A lone tyrosine, set beside a leucine in a mostly helical patch of charged and polar side chains, marked the site where an antibody Fv was modelled against a Tox-REase-3 domain-containing protein from Gammaproteobacteria. All structures and binding effects described here were computed, and none was measured.

Target sequence: MPKSGKEHGEVGKQYEVDVREKTGGQSEIIDDKEIDSVTDEALIQAKDSNSAIYKPQNFLNKKTRNQIKNTIKMAAERNKHAEFWFKKEPHPDILQYIEEKGGKVIVWSKE

Starting Fv: VH: EVKLVESGGDLVKPGGSLKLSCAASGFTFSSYYMSWVRQTPDKRLEWVATINSRGGIKYYPDSVKGRFTISRDNAKNTLYLQIDSLKSEDTAIYFCARTVTGPYFDYWGQGTSVTVSS VL: DIVMTQSPATLSVTPGDRVSLSCRASQTVEAFLHWYQQKSHESPRLLIKFDDTLESGIPSRFSGSGSGSDFTLSINSVEPEDVGVYYCQNRNGNRMTFGGGTKLEIK

The two are predicted to dock like this:
Amino acid sequence: MPKSGKEHGEVGKQYEVDVREKTGGQSEIIDDKEIDSVTDEALIQAKDSNSAIYKPQNFLNKKTRNQIKNTIKMAAERNKHAEFWFKKEPHPDILQYIEEKGGKVIVWSKE
Amino acid sequence: EVKLVESGGDLVKPGGSLKLSCAASGFTFSSYYMSWVRQTPDKRLEWVATINSRGGIKYYPDSVKGRFTISRDNAKNTLYLQIDSLKSEDTAIYFCARTVTGPYFDYWGQGTSVTVSS
Amino acid sequence: DIVMTQSPATLSVTPGDRVSLSCRASQTVEAFLHWYQQKSHESPRLLIKFDDTLESGIPSRFSGSGSGSDFTLSINSVEPEDVGVYYCQNRNGNRMTFGGGTKLEIK
């Protein structure tokens, strides 16, 4: 049975919960865009995706690029950092993309 | 300041060989991928080789594969390009360029000129 | 390999003009489109990386836009020092390809 977008989304949701617990933030919707954890210091998006490891051009599709740029813009407007948390080390091209757009990459997993 | 200085360009005959060098300074050379990019007389740019930071992985386009060999000496902060079986279409200015595992060339040397003529 | 097609081949303008330089990829390209400027007798210089991110030290009159297979470099008010050739460049897998260039001239 092929992997569905529903299954992919559900896997990503647990990592979002883990990151909120780790960072002490809350999920918020800002300008109709979901931010996975908002803290005093950061707007945080959590990513648990195989394409972030193996298929960087697939990961960096239009939706993901817009999310990254919008999160960075919103964070800068609020004098906060934009942080992108990955469960596993992402492909170097993704690291380079996020850093050059002004975001921070954090690699962390619960265990 | 990042500095890349190429040398070794010359006038050579078809079928000959040439070794180009690029002296790097102003950055931690061993942390960066390095590339050679050439510019032909019609001003077109062509990527011809990339080597990873440790020197174990090398990439080439099909047009030069088997004839060009990129190498590096991290102890000497020097990048090399060995060009064998030279053809007239290899006539170009050869630039040394820095890449950070990333998809672009952020610093370029001044270039060294290779002319292949009978 | 991806073919990068730039147009026009030559663009003649007056200082102060707003100009746009086109780069089209032979297939959809996500995020890995970069722009370079080469002035006469100089090495190429990185202008724009990842479609639209301006390299440090590059004047703000330069901007990049586009997505998919169609990309644009814009100069909102051309200055005489902008004369040169502009190249787009893509990375796909471990291969890198350049467009053929657009020559920018001042009338």
């Amino acid at each position: 049975m092929p992997k569905s977008g529903k299954e992919h989304g559900e896997v990503g949701k647990q990592y979002e919960v883990d990151v909120r617990e780790k960072t002490g933030g809350q999920s918020e919707i800002i300008d109709d865009k979901e931010i996975d954890s908002v803290t005093d210091e950061a707007l945080i998006q959590a990513k648990d995706s195989n394409s972030a490891i193996y298929k960087p051009q697939n990961f960096l599709n239009k939706k993901t690029r817009n999310q990254i740029k919008n999160t960075i813009k919103m964070a800068a407007e609020r004098n906060k950092h934009a942080e992108f948390w990955f469960k596993k080390e992402p492909h170097p091209d993704i690291l380079q993309y996020i850093e050059e757009k002004g975001g921070k990459v954090i690699v962390w997993s619960k265990e | 300041e990042v500095k890349l200085v190429e040398s070794g360009g010359d006038l050579v005959k078809p079928g000959g060989s040439l070794k180009l060098s690029c002296a790097a300074s102003g950055f931690t050379f061993s942390s960066y991928y390095m590339s050679w990019v050439r510019q032909t007389p019609d001003k077109r740019l062509e990527w011809v080789a990339t080597i990873n930071s440790r020197g174990g992985i090398k990439y080439y386009p099909d047009s030069v594969k088997g004839r060009f060999t990129i190498s590096r000496d991290n102890a000497k902060n020097t990048l090399y390009l060995q060009i064998d079986s030279l053809k007239s279409e290899d006539t170009a200015i050869y630039f040394c360029a820095r890449t950070v595992t990333g998809p672009y060339f952020d610093y370029w040397g001044q270039g060294t000129s290779v002319t292949v003529s009978s | 390999d991806i073919v990068m097609t730039q147009s026009p081949a030559t663009l003649s303008v007056t200082p102060g003009d707003r100009v746009s330089l086109s780069c089209r990829a032979s297939q959809t390209v996500e995020a890995f489109l970069h722009w370079y400027q080469q002035k006469s007798h100089e090495s190429p210089r990185l202008l724009i990386k990842f479609d639209d991110t301006l390299e440090s030290g590059i004047p703000s009159r330069f901007s990049g836009s586009g997505s998919g297979s169609d990309f644009t470099l814009s100069i909102n008010s051309v200055e005489p020092e902008d004369v040169g050739v502009y190249y787009c460049q893509n990375r796909n897998g471990n291969r890198m390809t350049f467009g053929g260039g657009t020559k920018l001239e001042i009338k």

Antibody residues carry HC or LC for the heavy or light chain, and residues without a prefix belong to the target. Numbering is sequential along each chain and follows no antibody scheme.

In the starting model, LC A31, LC F32 and LC F50 covered the surface around L60 and Y97. Salt bridges surrounded them, joining LC E30 to R65, LC D52 to K69 and K101, LC K49 to E100, and LC R91 to D93. Each design was made from the best sequence so far, called the parent sequence, and compared with it.

Design 1 combined LC F50Y and LC D52Y in CDR-L2 and was predicted to impair binding. LC F50 had rested against Q96, Y97 and E100, while LC D52 had paired with the target's lysines. The mutant could not be placed reliably. Losing the carboxylate was a plausible cause, though the mutations were not separated.

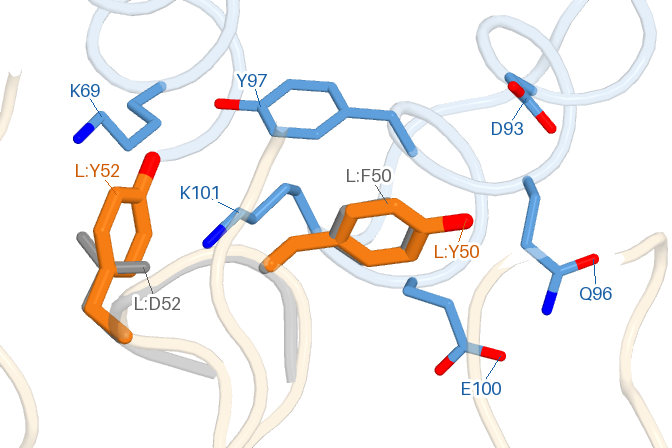
LC F50Y and LC D52Y on the parent pose near K69, Y97 and K101, with old side chains gray, new ones orange and target residues blue. Throughout, dashed lines are the polar contacts of just the one model drawn; the discussion ignores those that don't recur across predictions.

In design 2, LC F32D, LC F50L and LC D51I together were predicted to impair binding. No dependable pose emerged. Aromatic rings were removed from the middle of the interface, and replacing LC F32, which had lain against Q57, L60 and D93, may have set one aspartate against another.

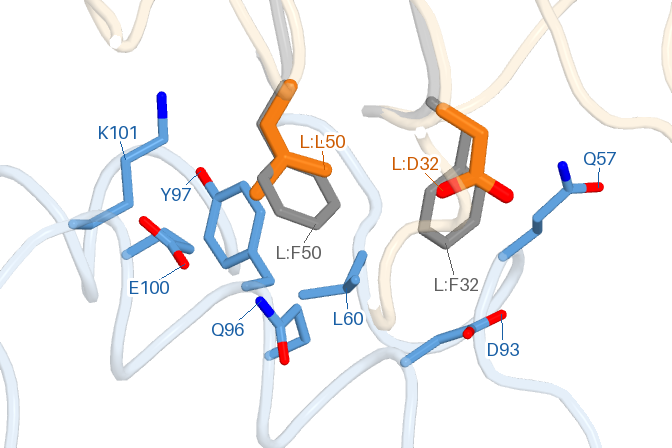
LC F50L and LC F32D on the parent pose, with L60, D93 and Y97.

Design 3 carried HC P103L, LC E30D and LC D51E, was predicted to improve binding, and became the parent sequence. In CDR-H3, the leucine packed against Q96, whereas proline had only grazed D93. The shorter LC D30 kept the salt bridge to R65 and also packed against it, while the longer LC E51 turned a marginal contact with R65 into a salt bridge. Any of these could have contributed.

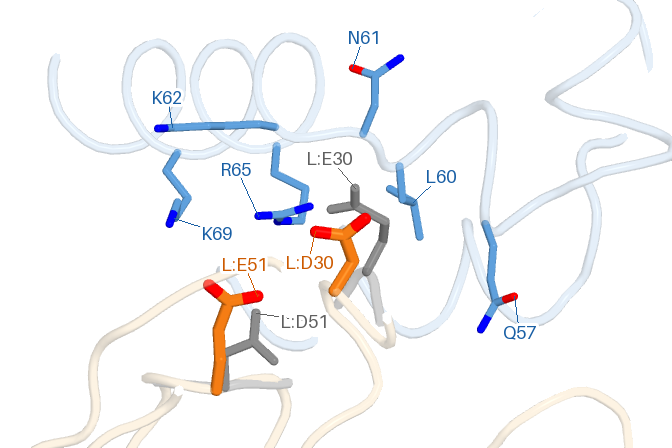
LC E30D and LC D51E, with R65 and its neighbours K62 and K69.

LC F32H, LC F50I and LC D52Y, in design 4, were predicted to impair binding severely. The complex had no trustworthy geometry, probably reflecting the combined loss of phenylalanine packing near L60 and Y97 and of the acid facing K69 and K101.

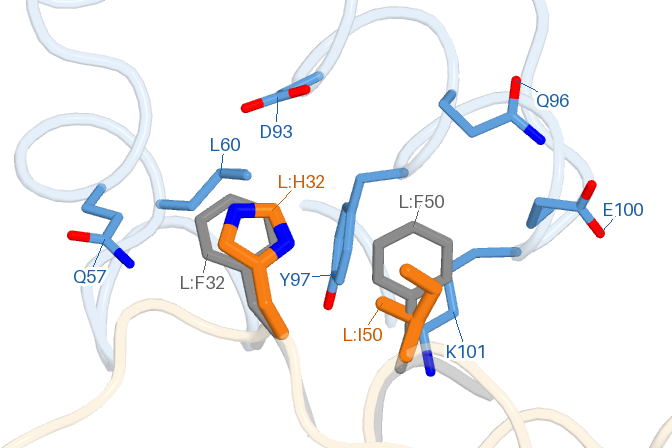
LC F50I and LC F32H on the parent pose, with L60, Y97 and E100.

Design 5 paired HC T101N with the reversion LC D30E and was predicted to impair binding greatly. The threonine had only brushed Q96, and the aspartate had engaged R65. The mutant's placement was uncertain, and these contacts did not explain so large a loss, since glutamate had also reached R65 in the starting Fv.

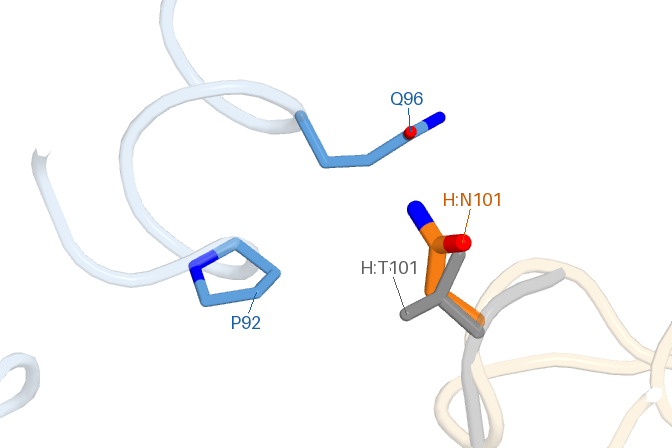
HC T101N on the parent pose, beside P92 and Q96.

For design 6, HC L103K, LC F50N and LC N92P were predicted to impair binding sharply. Nonpolar side chains that had covered Q96 and Y97 became charged or polar, and no reliable pose was found. LC N92 had scarcely met Q57, but proline there may have distorted CDR-L3.

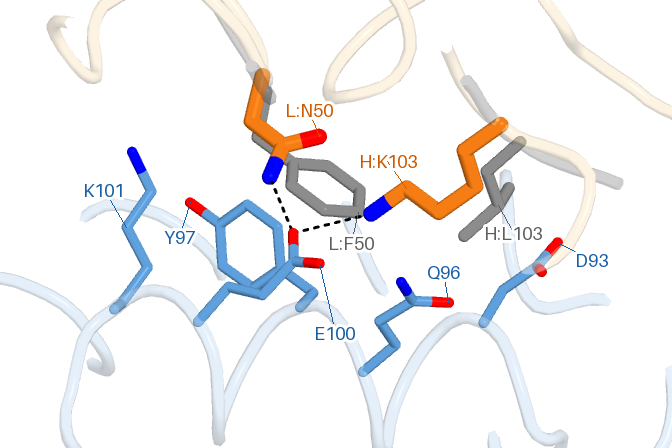
LC F50N and HC L103K, with D93, Q96, Y97 and E100.

The single mutation in design 7, LC A31P, was predicted to improve binding greatly and was carried forward. Alanine had packed only against Y97 in the parent sequence, whereas proline reached L60, R65 and Y97. Neighbouring LC D30 also gained a backbone hydrogen bond to Q57. The ring probably filled the space better, and its restricted backbone may have steadied CDR-L1.

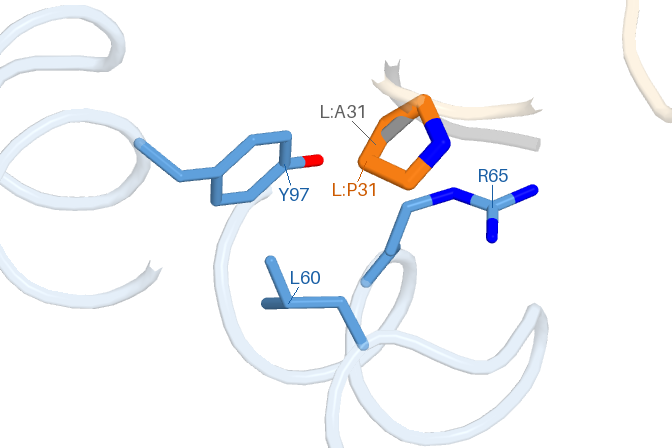
LC A31P among L60, R65 and Y97.

Design 8, HC Y104D with LC F50Y, was predicted to impair binding strongly. HC Y104 had hydrogen-bonded to Q96 and E100, but aspartate hardly reached Q96, and HC L103 lost a contact with D93. LC Y50 kept the phenylalanine's contacts and added a hydrogen bond to Q96. Suspicion therefore fell on the short acid near E100, although it was not tested alone.

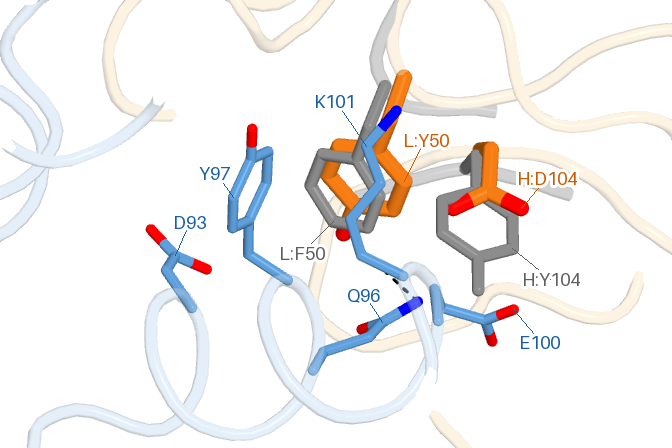
LC F50Y and HC Y104D, with Q96, Y97 and E100.

With HC V100R, design 9 was predicted to improve binding, and it became the parent sequence. Valine had packed against Q96, while arginine formed a salt bridge with E99. A long, positive side chain appeared to suit this acidic stretch of the target.

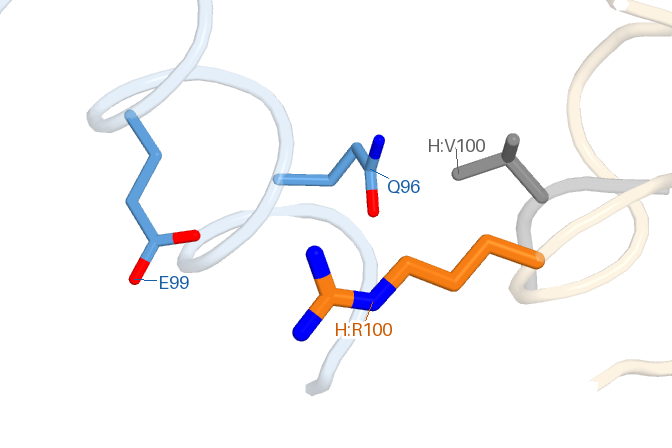
HC V100R beside Q96 and E99.

Design 10 introduced the framework mutation LC K49I, which was predicted to impair binding severely. Isoleucine still touched E100 but could not replace the salt bridge, and LC E55 now lay close to that like charge. HC L103 also lost its packing against D93 and Q96. A new bridge from HC R100 to E100 apparently did not compensate.

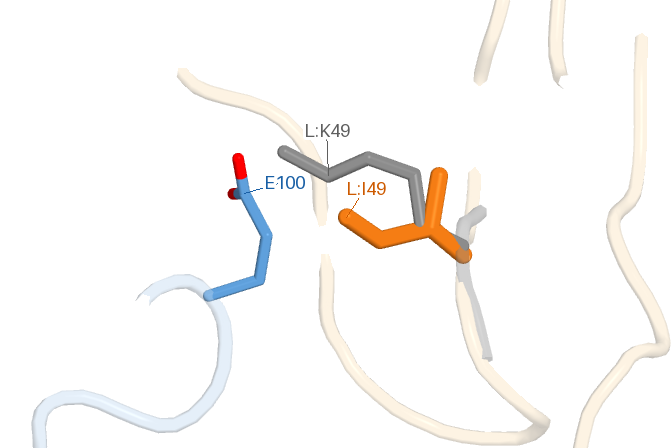
LC K49I beside E100.

HC L103E, LC D52I and LC N92R made up design 11 and were predicted to impair binding. The Fv moved to a different pose, with LC R92 bridging to E41 and HC E103 and LC I52 merely skimming I106 and K22, respectively. Adding an acid near D93 while removing the one facing K69 and K101 plausibly disfavoured the original arrangement.

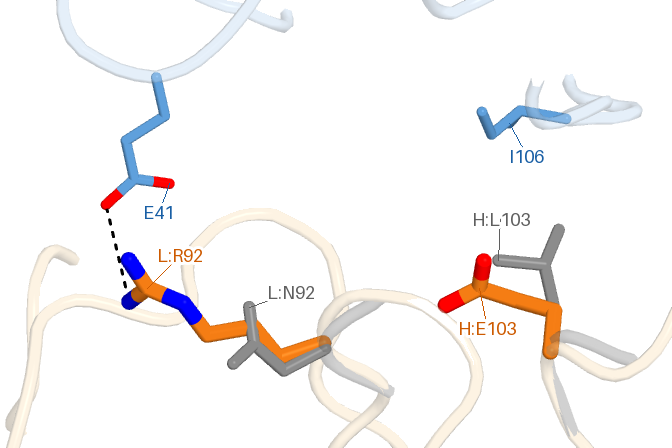
HC L103E and LC N92R near E41 and I106, with the parent Fv overlaid on the mutant's pose.

Design 12 joined HC Y104F to LC V29I and was predicted to improve binding, so both were kept. Phenylalanine packed against Q96 and E100 in place of tyrosine's hydrogen bonds, and HC R100 gained packing against Q96. LC position 29 stayed at the fringe of Q57. The contacts suggested that the ring at HC position 104 mattered more than its hydroxyl, though LC I29 may have helped indirectly.

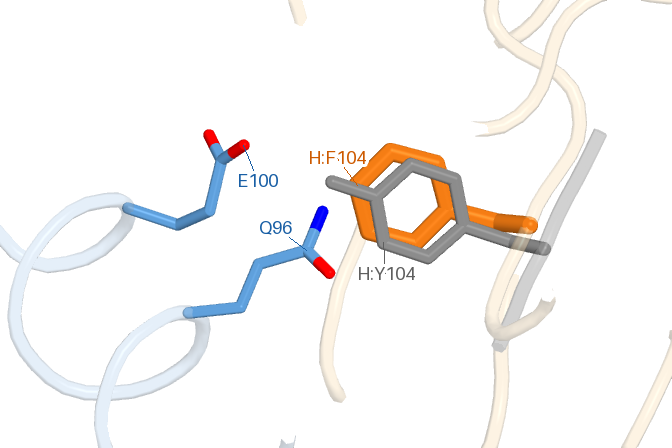
HC Y104F beside Q96 and E100.

In design 13, LC D30A, LC F32Y and LC D52N were predicted to impair binding heavily. The salt bridges from LC D30 and LC D52 disappeared, and the Fv settled differently. LC A30 had no stable partner, LC Y32 met E83 and W85, and LC N52 hydrogen-bonded to K22. The lost acids had probably helped to orient the light chain.

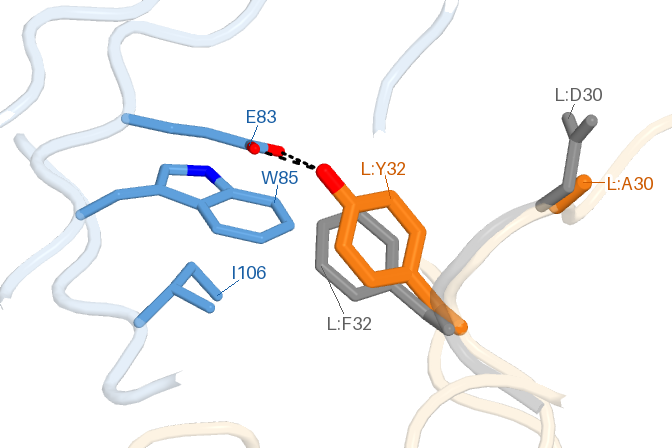
LC F32Y and LC D30A near E83, W85 and I106, with the parent Fv overlaid on the mutant's pose.

Design 14 repeated LC K49I on the newer parent sequence, and it was again predicted to impair binding severely. Packing against E100 survived without the salt bridge, while HC R100 and HC T101 lost contacts with Q96, and HC L103 with D93. Both tests implied that the lysine also helped to keep CDR-H3 seated.

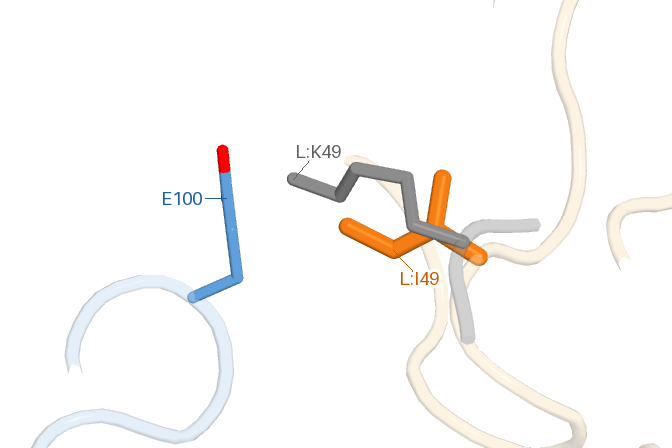
LC K49I and the target's E100.

LC G93N, in design 15, was predicted to leave binding about the same and was not retained. Neither glycine nor asparagine at this CDR-L3 position made lasting contact with the target.

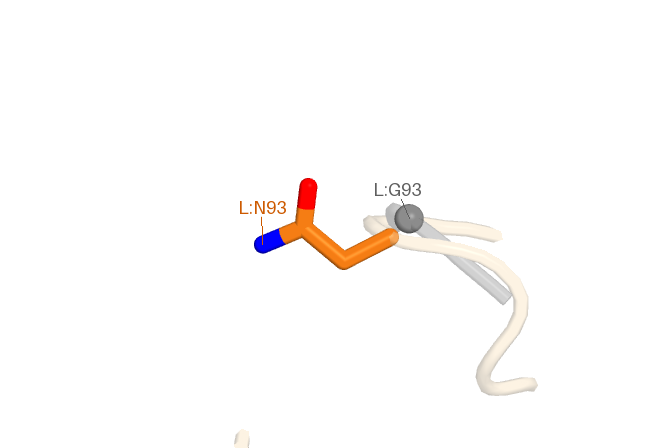
LC G93N, with no target residue near enough to draw.

Design 16 carried HC F105H and was predicted to impair binding. Neither side chain steadily engaged the target, but adjacent HC F104 lost its packing against Q96. The phenylalanine may have supported CDR-H3 from within in a way the more polar histidine could not.

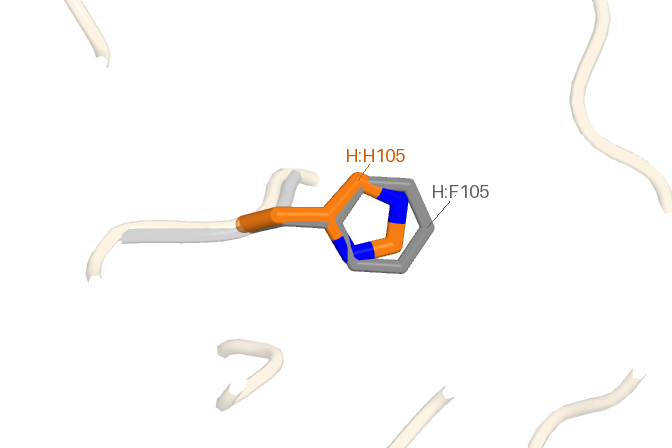
HC F105H, with no target residue in drawing range.

Together, HC R100L, HC L103H and LC E51I in design 17 were predicted to impair binding greatly. The heavy-chain residues had packed around Q96 and D93, and LC E51 had formed a salt bridge with R65. With no credible pose for the mutant, the loss could not be traced to any one mutation.

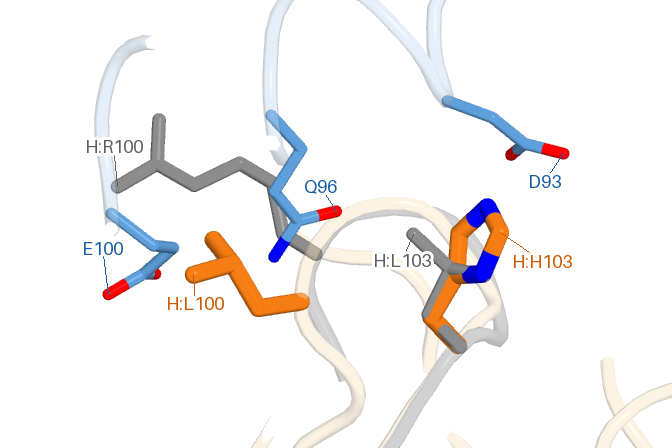
HC R100L and HC L103H on the parent pose, with D93, Q96 and E100.

Design 18, HC G56D, was predicted to make no appreciable difference to binding, and the parent sequence stood. This CDR-H2 position had no persistent target contact before or after.

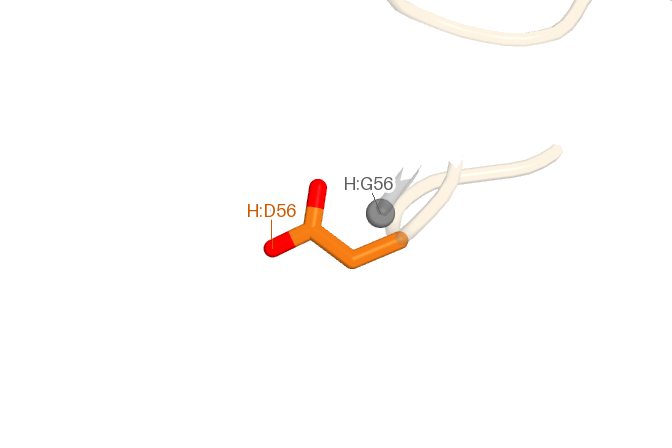
HC G56D, with no target residue close enough to show.

The best sequence overall was design 12, which was predicted to improve binding greatly over the starting Fv and had a confidently modelled interface. It carried HC V100R, HC P103L and HC Y104F, along with LC V29I, LC E30D, LC A31P and LC D51E.

Best Fv: VH: EVKLVESGGDLVKPGGSLKLSCAASGFTFSSYYMSWVRQTPDKRLEWVATINSRGGIKYYPDSVKGRFTISRDNAKNTLYLQIDSLKSEDTAIYFCARTRTGLFFDYWGQGTSVTVSS VL: DIVMTQSPATLSVTPGDRVSLSCRASQTIDPFLHWYQQKSHESPRLLIKFEDTLESGIPSRFSGSGSGSDFTLSINSVEPEDVGVYYCQNRNGNRMTFGGGTKLEIK

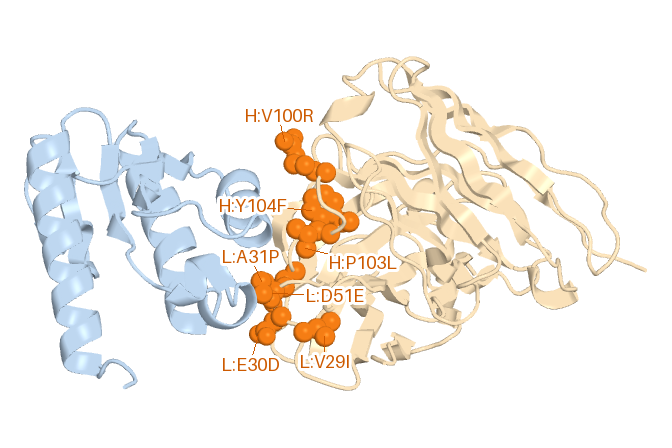
The whole final complex, with the target pale blue, the Fv pale orange and side chains that differ from the start as orange spheres.

The predictions favoured a nonpolar centre bordered by matched charges. LC P31, LC F32 and LC F50 covered L60 and Y97, with the proline giving the clearest gain from a single mutation. The phenylalanines were only ever replaced alongside other residues, so their individual importance remained an inference. In CDR-H3, the models favoured HC L103 and HC F104 against D93, Q96 and E100, HC T101 hydrogen-bonded to Q96, and HC F105 as likely support. Arginine was preferred to valine at HC position 100, where it first paired with E99 and finally lay against Q96.

At the rim, the favoured pattern set the acids LC D30 and LC E51 against R65, LC D52 against K69 and K101, and the bases LC K49 and LC R91 against E100 and D93, respectively. The predictions argued against giving up these charges, most directly at LC K49, and against putting acids near D93 or E100 or shrinking the central aromatic side chains.